Designing an antibody against an actinomycete protein

Let us begin with an arginine. It sits on a strand of our target, between two valines, with more basic side chains nearby. The target is a protein often found in actinomycetes clustered with signal peptidase and/or RNaseHII.

Here is its sequence: MSAYDIEAYENEQQLELYHEYRDVVGLFNFVVETERRFYLANYADVQMHQSAAGDIYFEVVMDDVWVWDIYRPSRFVKRVRVVTFKDVNVEELNKPEIEMPPSQV

And here is our starting antibody Fv: VH: QVQLVQSGAEVKKPGASVKVSCKASGYTLTLYFIHWVRQAPGQGLEWMGYILFGAGDTKYNEKFKGKATMTSDTSASTAYMELSSLRSDDTAVYYCARQDLYEEEERYYWGQGTTVTVSS VL: DIVMTQSPSTLSASVGDRVTITCKASQSIDDILAWYQQKPGKAPKLLISDGDTLQSGVPSRFSGSGSGTEFTLTISSLQPDDFATYFCQQQLTNTLTFGQGTKLEIK

The structures and effects that follow are all predictions, untested by experiment. Numbering runs sequentially along each chain. I call antibody residues heavy or light; all others are the target's.

At the outset, the third heavy loop pairs glutamates with Arg37, Arg72 and our arginine, Arg81. The other heavy loops lie around Tyr57 and Phe85, and the light chain meets Lys78 and Arg79. Each mutant is built from, and compared with, the best design so far, which I call the reference.

Mutant 1. We change heavy leucine 31 to isoleucine, leucine 52 to phenylalanine, leucine 101 to glycine and glutamate 103 to glutamine. The predicted verdict: strongly stabilizing for binding. Heavy Gly101 and Gln103 give up side-chain packing and an Arg37 salt bridge, respectively, for backbone-to-backbone hydrogen bonds with Val83 and Arg81. This suggests that the third loop now pairs along the target's strand. Heavy Ile31 keeps only Phe85, heavy Phe52 adds Val83, and heavy Tyr102 gains a hydrogen bond to Thr34, although heavy Asp57 loses Tyr57. We cannot divide the credit, and all four mutations enter the reference.

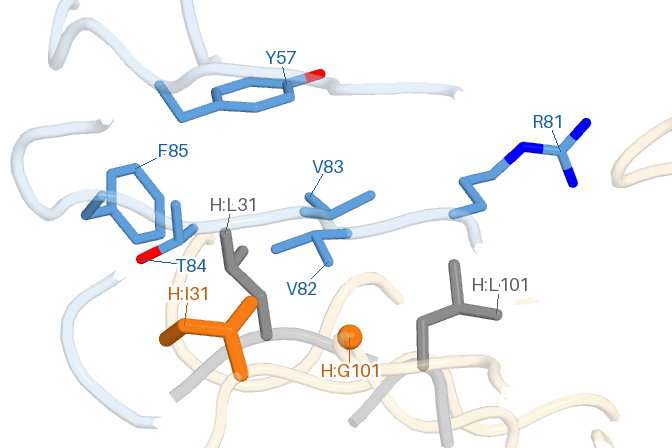
Heavy leucine 31 to isoleucine and leucine 101 to glycine, with old side chains gray, new ones orange, and target residues including Arg81, Val83 and Phe85 blue. Here and below, any dashes link polar atoms that lie close in one sampled model; only those that persist from model to model count as bonds in the text.

Mutant 2. The effect of heavy tyrosine 27 to aspartate, aspartate 57 to threonine, glutamine 103 to tryptophan and glutamate 105 to glutamine is a large reduction in predicted binding. No reliable complex emerges, so we reason from the reference. There, heavy Glu105 forms a salt bridge with Arg72, which a neutral glutamine cannot preserve, and heavy Asp57 hydrogen-bonds to the Ala52 backbone.

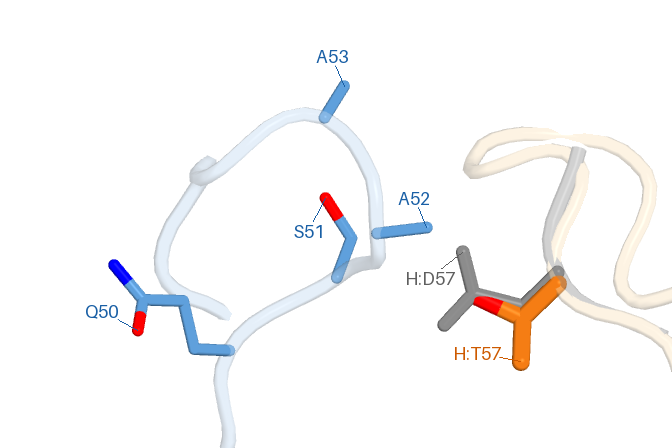
Heavy aspartate 57 to threonine, laid onto the reference pose near Ser51 and Ala52.

Mutant 3. Heavy phenylalanine 52 to tyrosine and arginine 107 to tyrosine, with light aspartate 52 to proline and asparagine 94 to valine, give a large loss in computed affinity. The antibody's placement is uncertain. Of these positions, only heavy Phe52 has substantial contacts in the reference, against Tyr57 and Val83. A hydroxyl may fit poorly there, or proline may distort the second light loop.

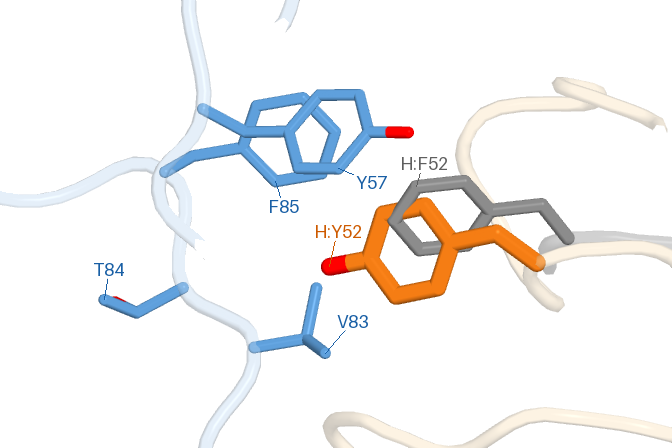
Heavy phenylalanine 52 to tyrosine, with Tyr57, Val83 and Phe85.

Mutant 4. Now take heavy phenylalanine 52 to tyrosine, aspartate 57 to leucine and tyrosine 102 to phenylalanine, plus light isoleucine 32 to methionine. This antibody is predicted to bind far more weakly than the reference, and its pose is unresolved. Heavy Tyr102 normally hydrogen-bonds to Thr34 and the Arg36 backbone. Phenylalanine keeps the ring but lacks the hydroxyl, a plausible part of the cost.

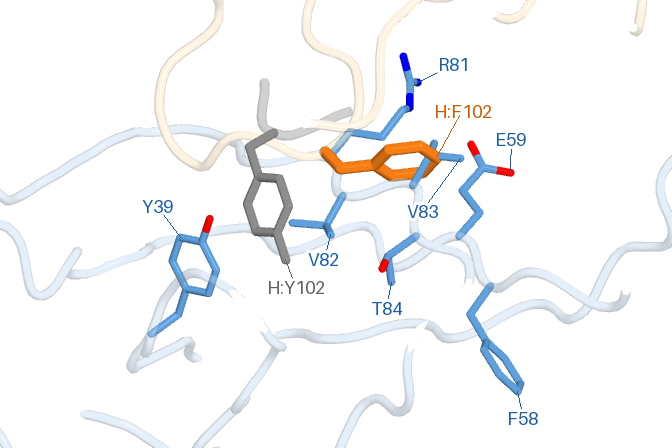
Heavy tyrosine 102 to phenylalanine, overlaid on the reference pose with Tyr39, Arg81 and Val82.

Mutant 5. For heavy glycine 54 to alanine and tyrosine 102 to valine, with light aspartate 30 to tryptophan, the modelled verdict is strongly destabilizing for binding. Heavy Val102 still touches Arg36 and Val82, but loses both hydrogen bonds and the packing against Thr34, Arg37 and Tyr39. Heavy Ala54 picks up Phe85, and light Trp30 grazes Tyr43 and Arg79, apparently too little to compensate.

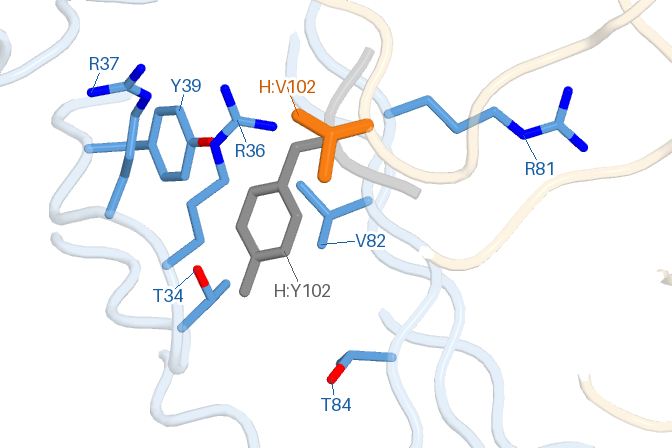
Heavy tyrosine 102 to valine, with Thr34, Arg36 and Val82.

Mutant 6. The expected effect of heavy aspartate 57 to proline and glutamate 104 to asparagine, with light aspartate 50 to threonine, is a steep reduction in binding. We have no trustworthy pose. In the reference, heavy Glu104 bridges Arg37 and Arg72 and hydrogen-bonds to Tyr39; asparagine, shorter and uncharged, probably cannot substitute. Notice also that three acids disappear opposite a basic site.

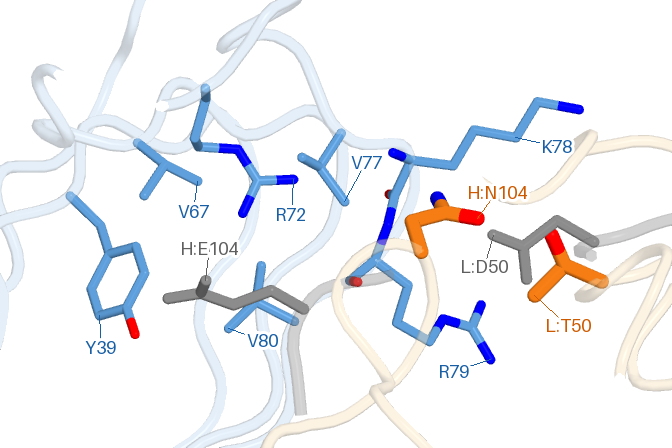
Heavy glutamate 104 to asparagine and light aspartate 50 to threonine, placed on the reference pose with Tyr39, Arg72 and Lys78.

Mutant 7. Heavy isoleucine 31 to threonine, tyrosine 102 to phenylalanine, glutamate 104 to glutamine and arginine 107 to asparagine bring a large loss in predicted affinity. The changes at heavy 102 and 104 roughly preserve shape while removing the hydroxyl facing Thr34 and the charge facing Arg37 and Arg72. Perhaps shape is not enough, though there is no dependable structure to check.

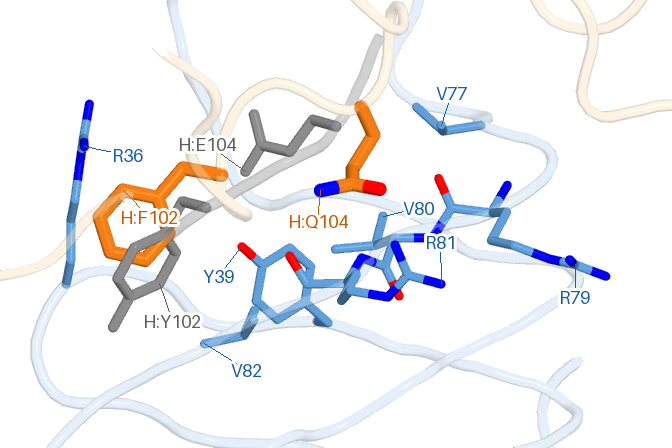
Heavy tyrosine 102 to phenylalanine and glutamate 104 to glutamine, superimposed on the reference pose with Arg36, Tyr39 and Val80.

Mutant 8. With heavy phenylalanine 52 to tryptophan and glycine 101 to arginine, plus light aspartate 30 to tryptophan, the antibody is expected to bind much more weakly. Its position is undetermined. Both heavy residues meet Val83 in the reference, one by its ring and one by its backbone, so larger replacements may crowd that strand.

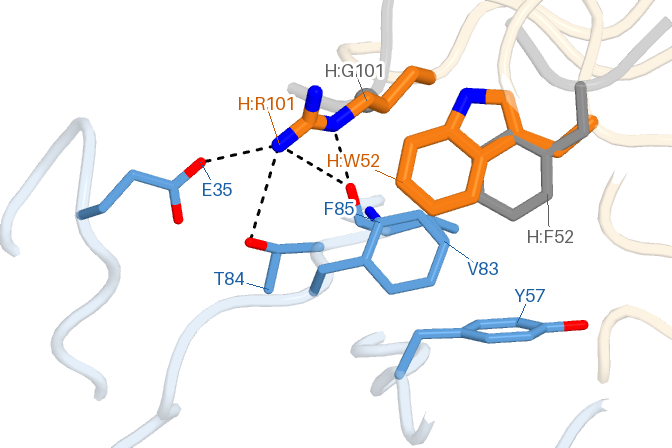
Heavy phenylalanine 52 to tryptophan and glycine 101 to arginine, with Tyr57, Val83 and Phe85.

Mutant 9. We change heavy tyrosine 102 to proline and glutamine 103 to glutamate, and light isoleucine 32 to leucine. The computed verdict: severely destabilizing for binding, with no settled pose. Proline removes the ring that rests on Arg36 and Val82. It also constrains the backbone between the residues bonded to Val83 and Arg81, which could spoil their pairing.

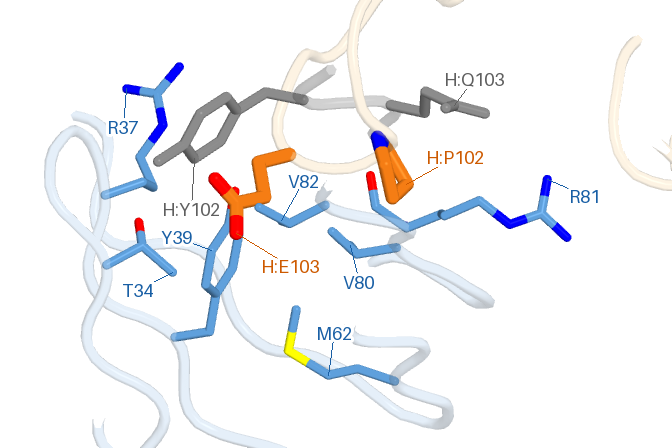
Heavy tyrosine 102 to proline and glutamine 103 to glutamate, laid onto the reference pose with Thr34, Arg81 and Val82.

Mutant 10. The effect of heavy isoleucine 31 to phenylalanine, aspartate 57 to lysine, glycine 101 to arginine and tyrosine 102 to glycine is a major reduction in modelled binding. The new contacts cannot be assigned. Stripping away the tyrosine beside Thr34 and Arg36 is one likely cause; adding positive charge opposite so many arginines is another.

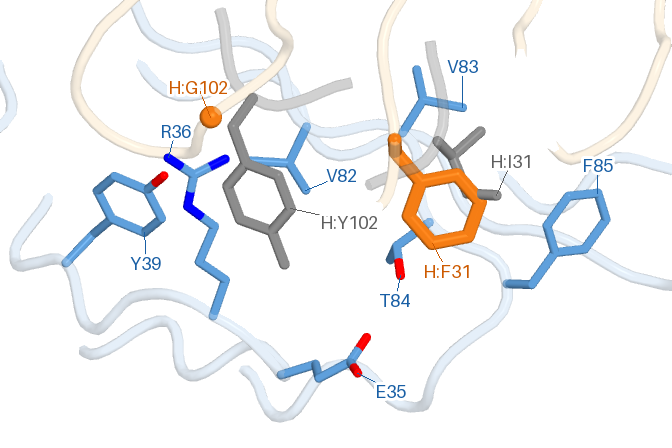
Heavy tyrosine 102 to glycine and isoleucine 31 to phenylalanine, overlaid on the reference pose with Arg36, Val82 and Phe85.

Mutant 11. Heavy isoleucine 31 to tyrosine, alanine 55 to methionine, tyrosine 102 to methionine and arginine 107 to glutamate produce a sharp loss in expected affinity. Heavy Tyr31 gains hydrogen bonds to Glu35 and the Phe85 backbone, and heavy Met55 spreads across Ser51, Asp55, Tyr57 and Phe85. But heavy Met102 lacks the tyrosine's hydrogen bonds, heavy Asp57 releases Ala52, and heavy Gln103 stops packing against Arg81. Gains at the flank seem unable to repay those losses.

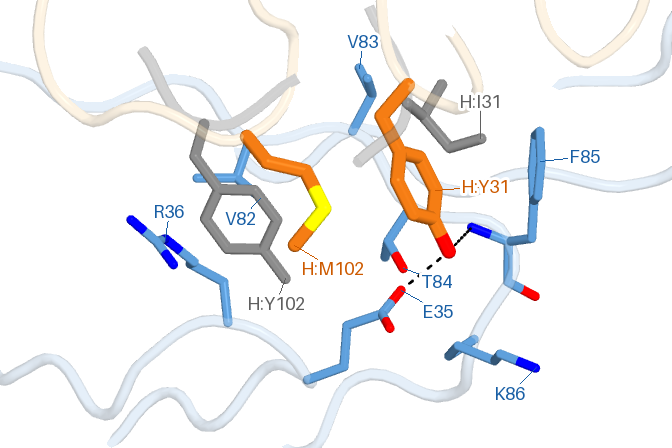
Heavy tyrosine 102 to methionine and isoleucine 31 to tyrosine, with Glu35, Arg36 and Phe85.

Mutant 12. Consider heavy tyrosine 27 to aspartate and glycine 101 to tyrosine, with light aspartate 52 to tyrosine. This antibody is predicted to bind far more weakly, without a clear pose. In the reference, heavy Tyr27 and light Asp52 only brush the target, so suspicion falls on heavy 101, where bulk may hinder the backbone's approach to Val83.

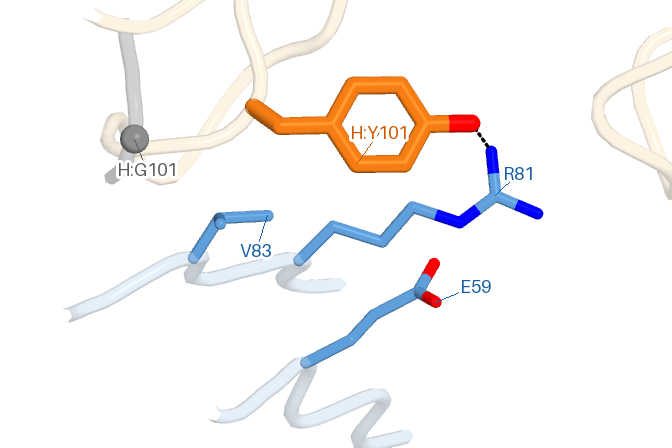
Heavy glycine 101 to tyrosine, with Glu59, Arg81 and Val83.

Mutant 13. Heavy tyrosine 102 to lysine and glutamate 105 to lysine, with light aspartate 31 to tyrosine, yield a large loss in computed affinity. Besides the tyrosine, we remove the salt-bridge partners of Arg72 and Lys78. The new lysines may well be repelled, but the complex is too uncertain to show it.

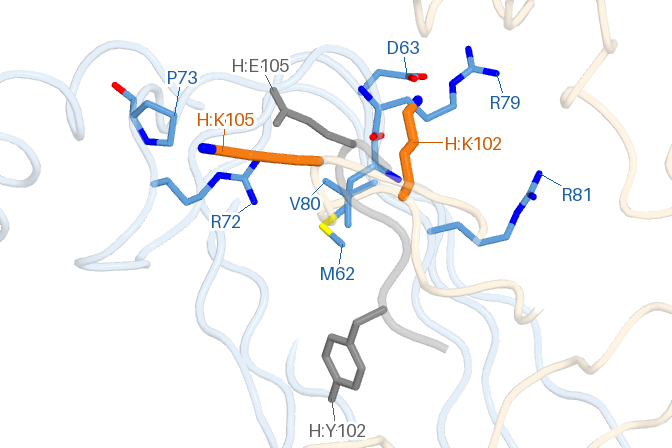
Heavy tyrosine 102 to lysine and glutamate 105 to lysine, placed on the reference pose with Arg72, Arg79 and Arg81.

Mutant 14. For heavy leucine 29 to serine and glutamine 99 to serine, with light isoleucine 32 to leucine, the predicted verdict is stabilizing for binding. Neither heavy position has a steady target contact before or after, and light Leu32 rests on Arg79 as isoleucine does, so direct contacts do not explain it. Elsewhere, heavy Asp100 gains a salt bridge with Arg36 and heavy Asp57 recovers its hydrogen bond to Tyr57, while heavy Tyr102 leaves Arg37. The loops may be settling differently. All three mutations enter the reference.

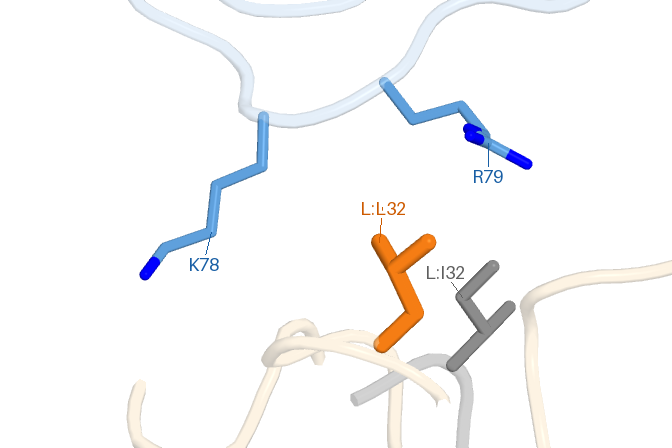
Light isoleucine 32 to leucine, with Lys78 and Arg79.

Mutant 15. Against this new reference, the effect of heavy phenylalanine 52 to tyrosine and tyrosine 102 to leucine, with light leucine 92 to glutamate, is a large reduction in predicted binding. No convincing pose results. Leucine cannot supply the tyrosine's bonds to Thr34 and Arg36. Light Leu92 holds Arg79 and Arg81 through its backbone, so an acid there need not reach their charges.

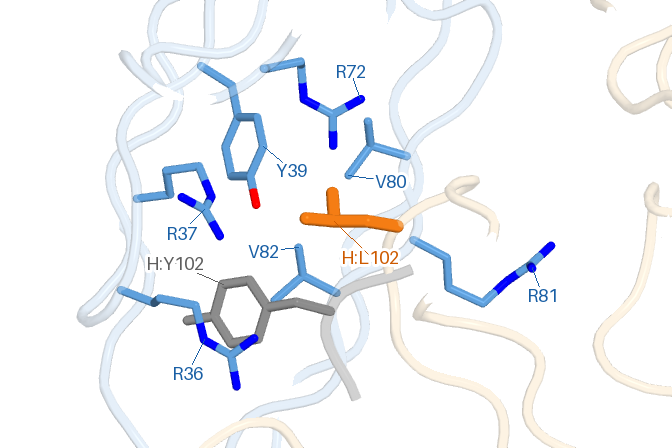
Heavy tyrosine 102 to leucine, superimposed on the reference pose with Arg36, Tyr39 and Val82.

Mutant 16. With heavy glycine 54 to alanine, tyrosine 102 to valine and glutamine 103 to glutamate, the antibody is expected to bind much more weakly. Its geometry is unclear. Heavy Gln103 lies against Arg81 and hydrogen-bonds to it, so glutamate looks reasonable, but any attraction is apparently outweighed, perhaps by the missing tyrosine.

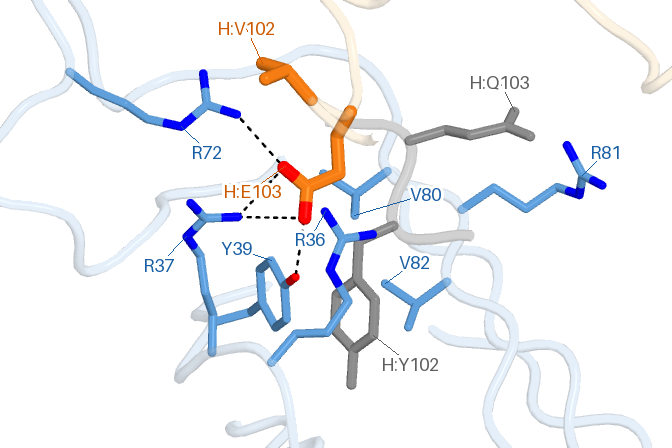
Heavy glutamine 103 to glutamate and tyrosine 102 to valine, with Arg36, Arg81 and Val82.

The best design is therefore mutant 14, which also carries the mutations of mutant 1. Its interface is modelled with confidence, and its predicted binding is far better than at the start.

Here is its sequence: VH: QVQLVQSGAEVKKPGASVKVSCKASGYTSTIYFIHWVRQAPGQGLEWMGYIFFGAGDTKYNEKFKGKATMTSDTSASTAYMELSSLRSDDTAVYYCARSDGYQEEERYYWGQGTTVTVSS VL: DIVMTQSPSTLSASVGDRVTITCKASQSIDDLLAWYQQKPGKAPKLLISDGDTLQSGVPSRFSGSGSGTEFTLTISSLQPDDFATYFCQQQLTNTLTFGQGTKLEIK

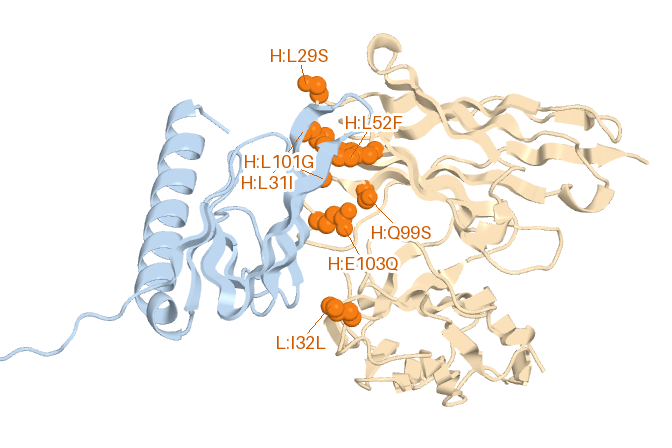
The whole final complex, with the target pale blue, the antibody pale orange, and side chains that differ from the start as orange spheres.

So what does this target want? The predictions favor a third heavy loop that pairs backbone to backbone with Val83 and Arg81, using a small glycine at heavy 101 and a neutral glutamine at heavy 103. Between them they favor tyrosine, offering a ring to Arg36 and Val82 and a hydroxyl to Thr34. Around that core, acids at heavy 100, 104 and 105 and light 31 answer Arg36, Arg37, Arg72 and Lys78.

On the flanks, the favored design covers Tyr57, Val83 and Phe85 with nonpolar heavy Ile31, Phe33 and Phe52. Heavy Asp57 supplies hydrogen bonds, and light Leu32 lies against Arg79.

The predictions discourage replacing heavy Tyr102, adding bulk at heavy 101, enlarging heavy Phe52, and neutralizing or reversing the interface acids. Because the mutations always come in groups, each of these preferences remains an inference about any single position.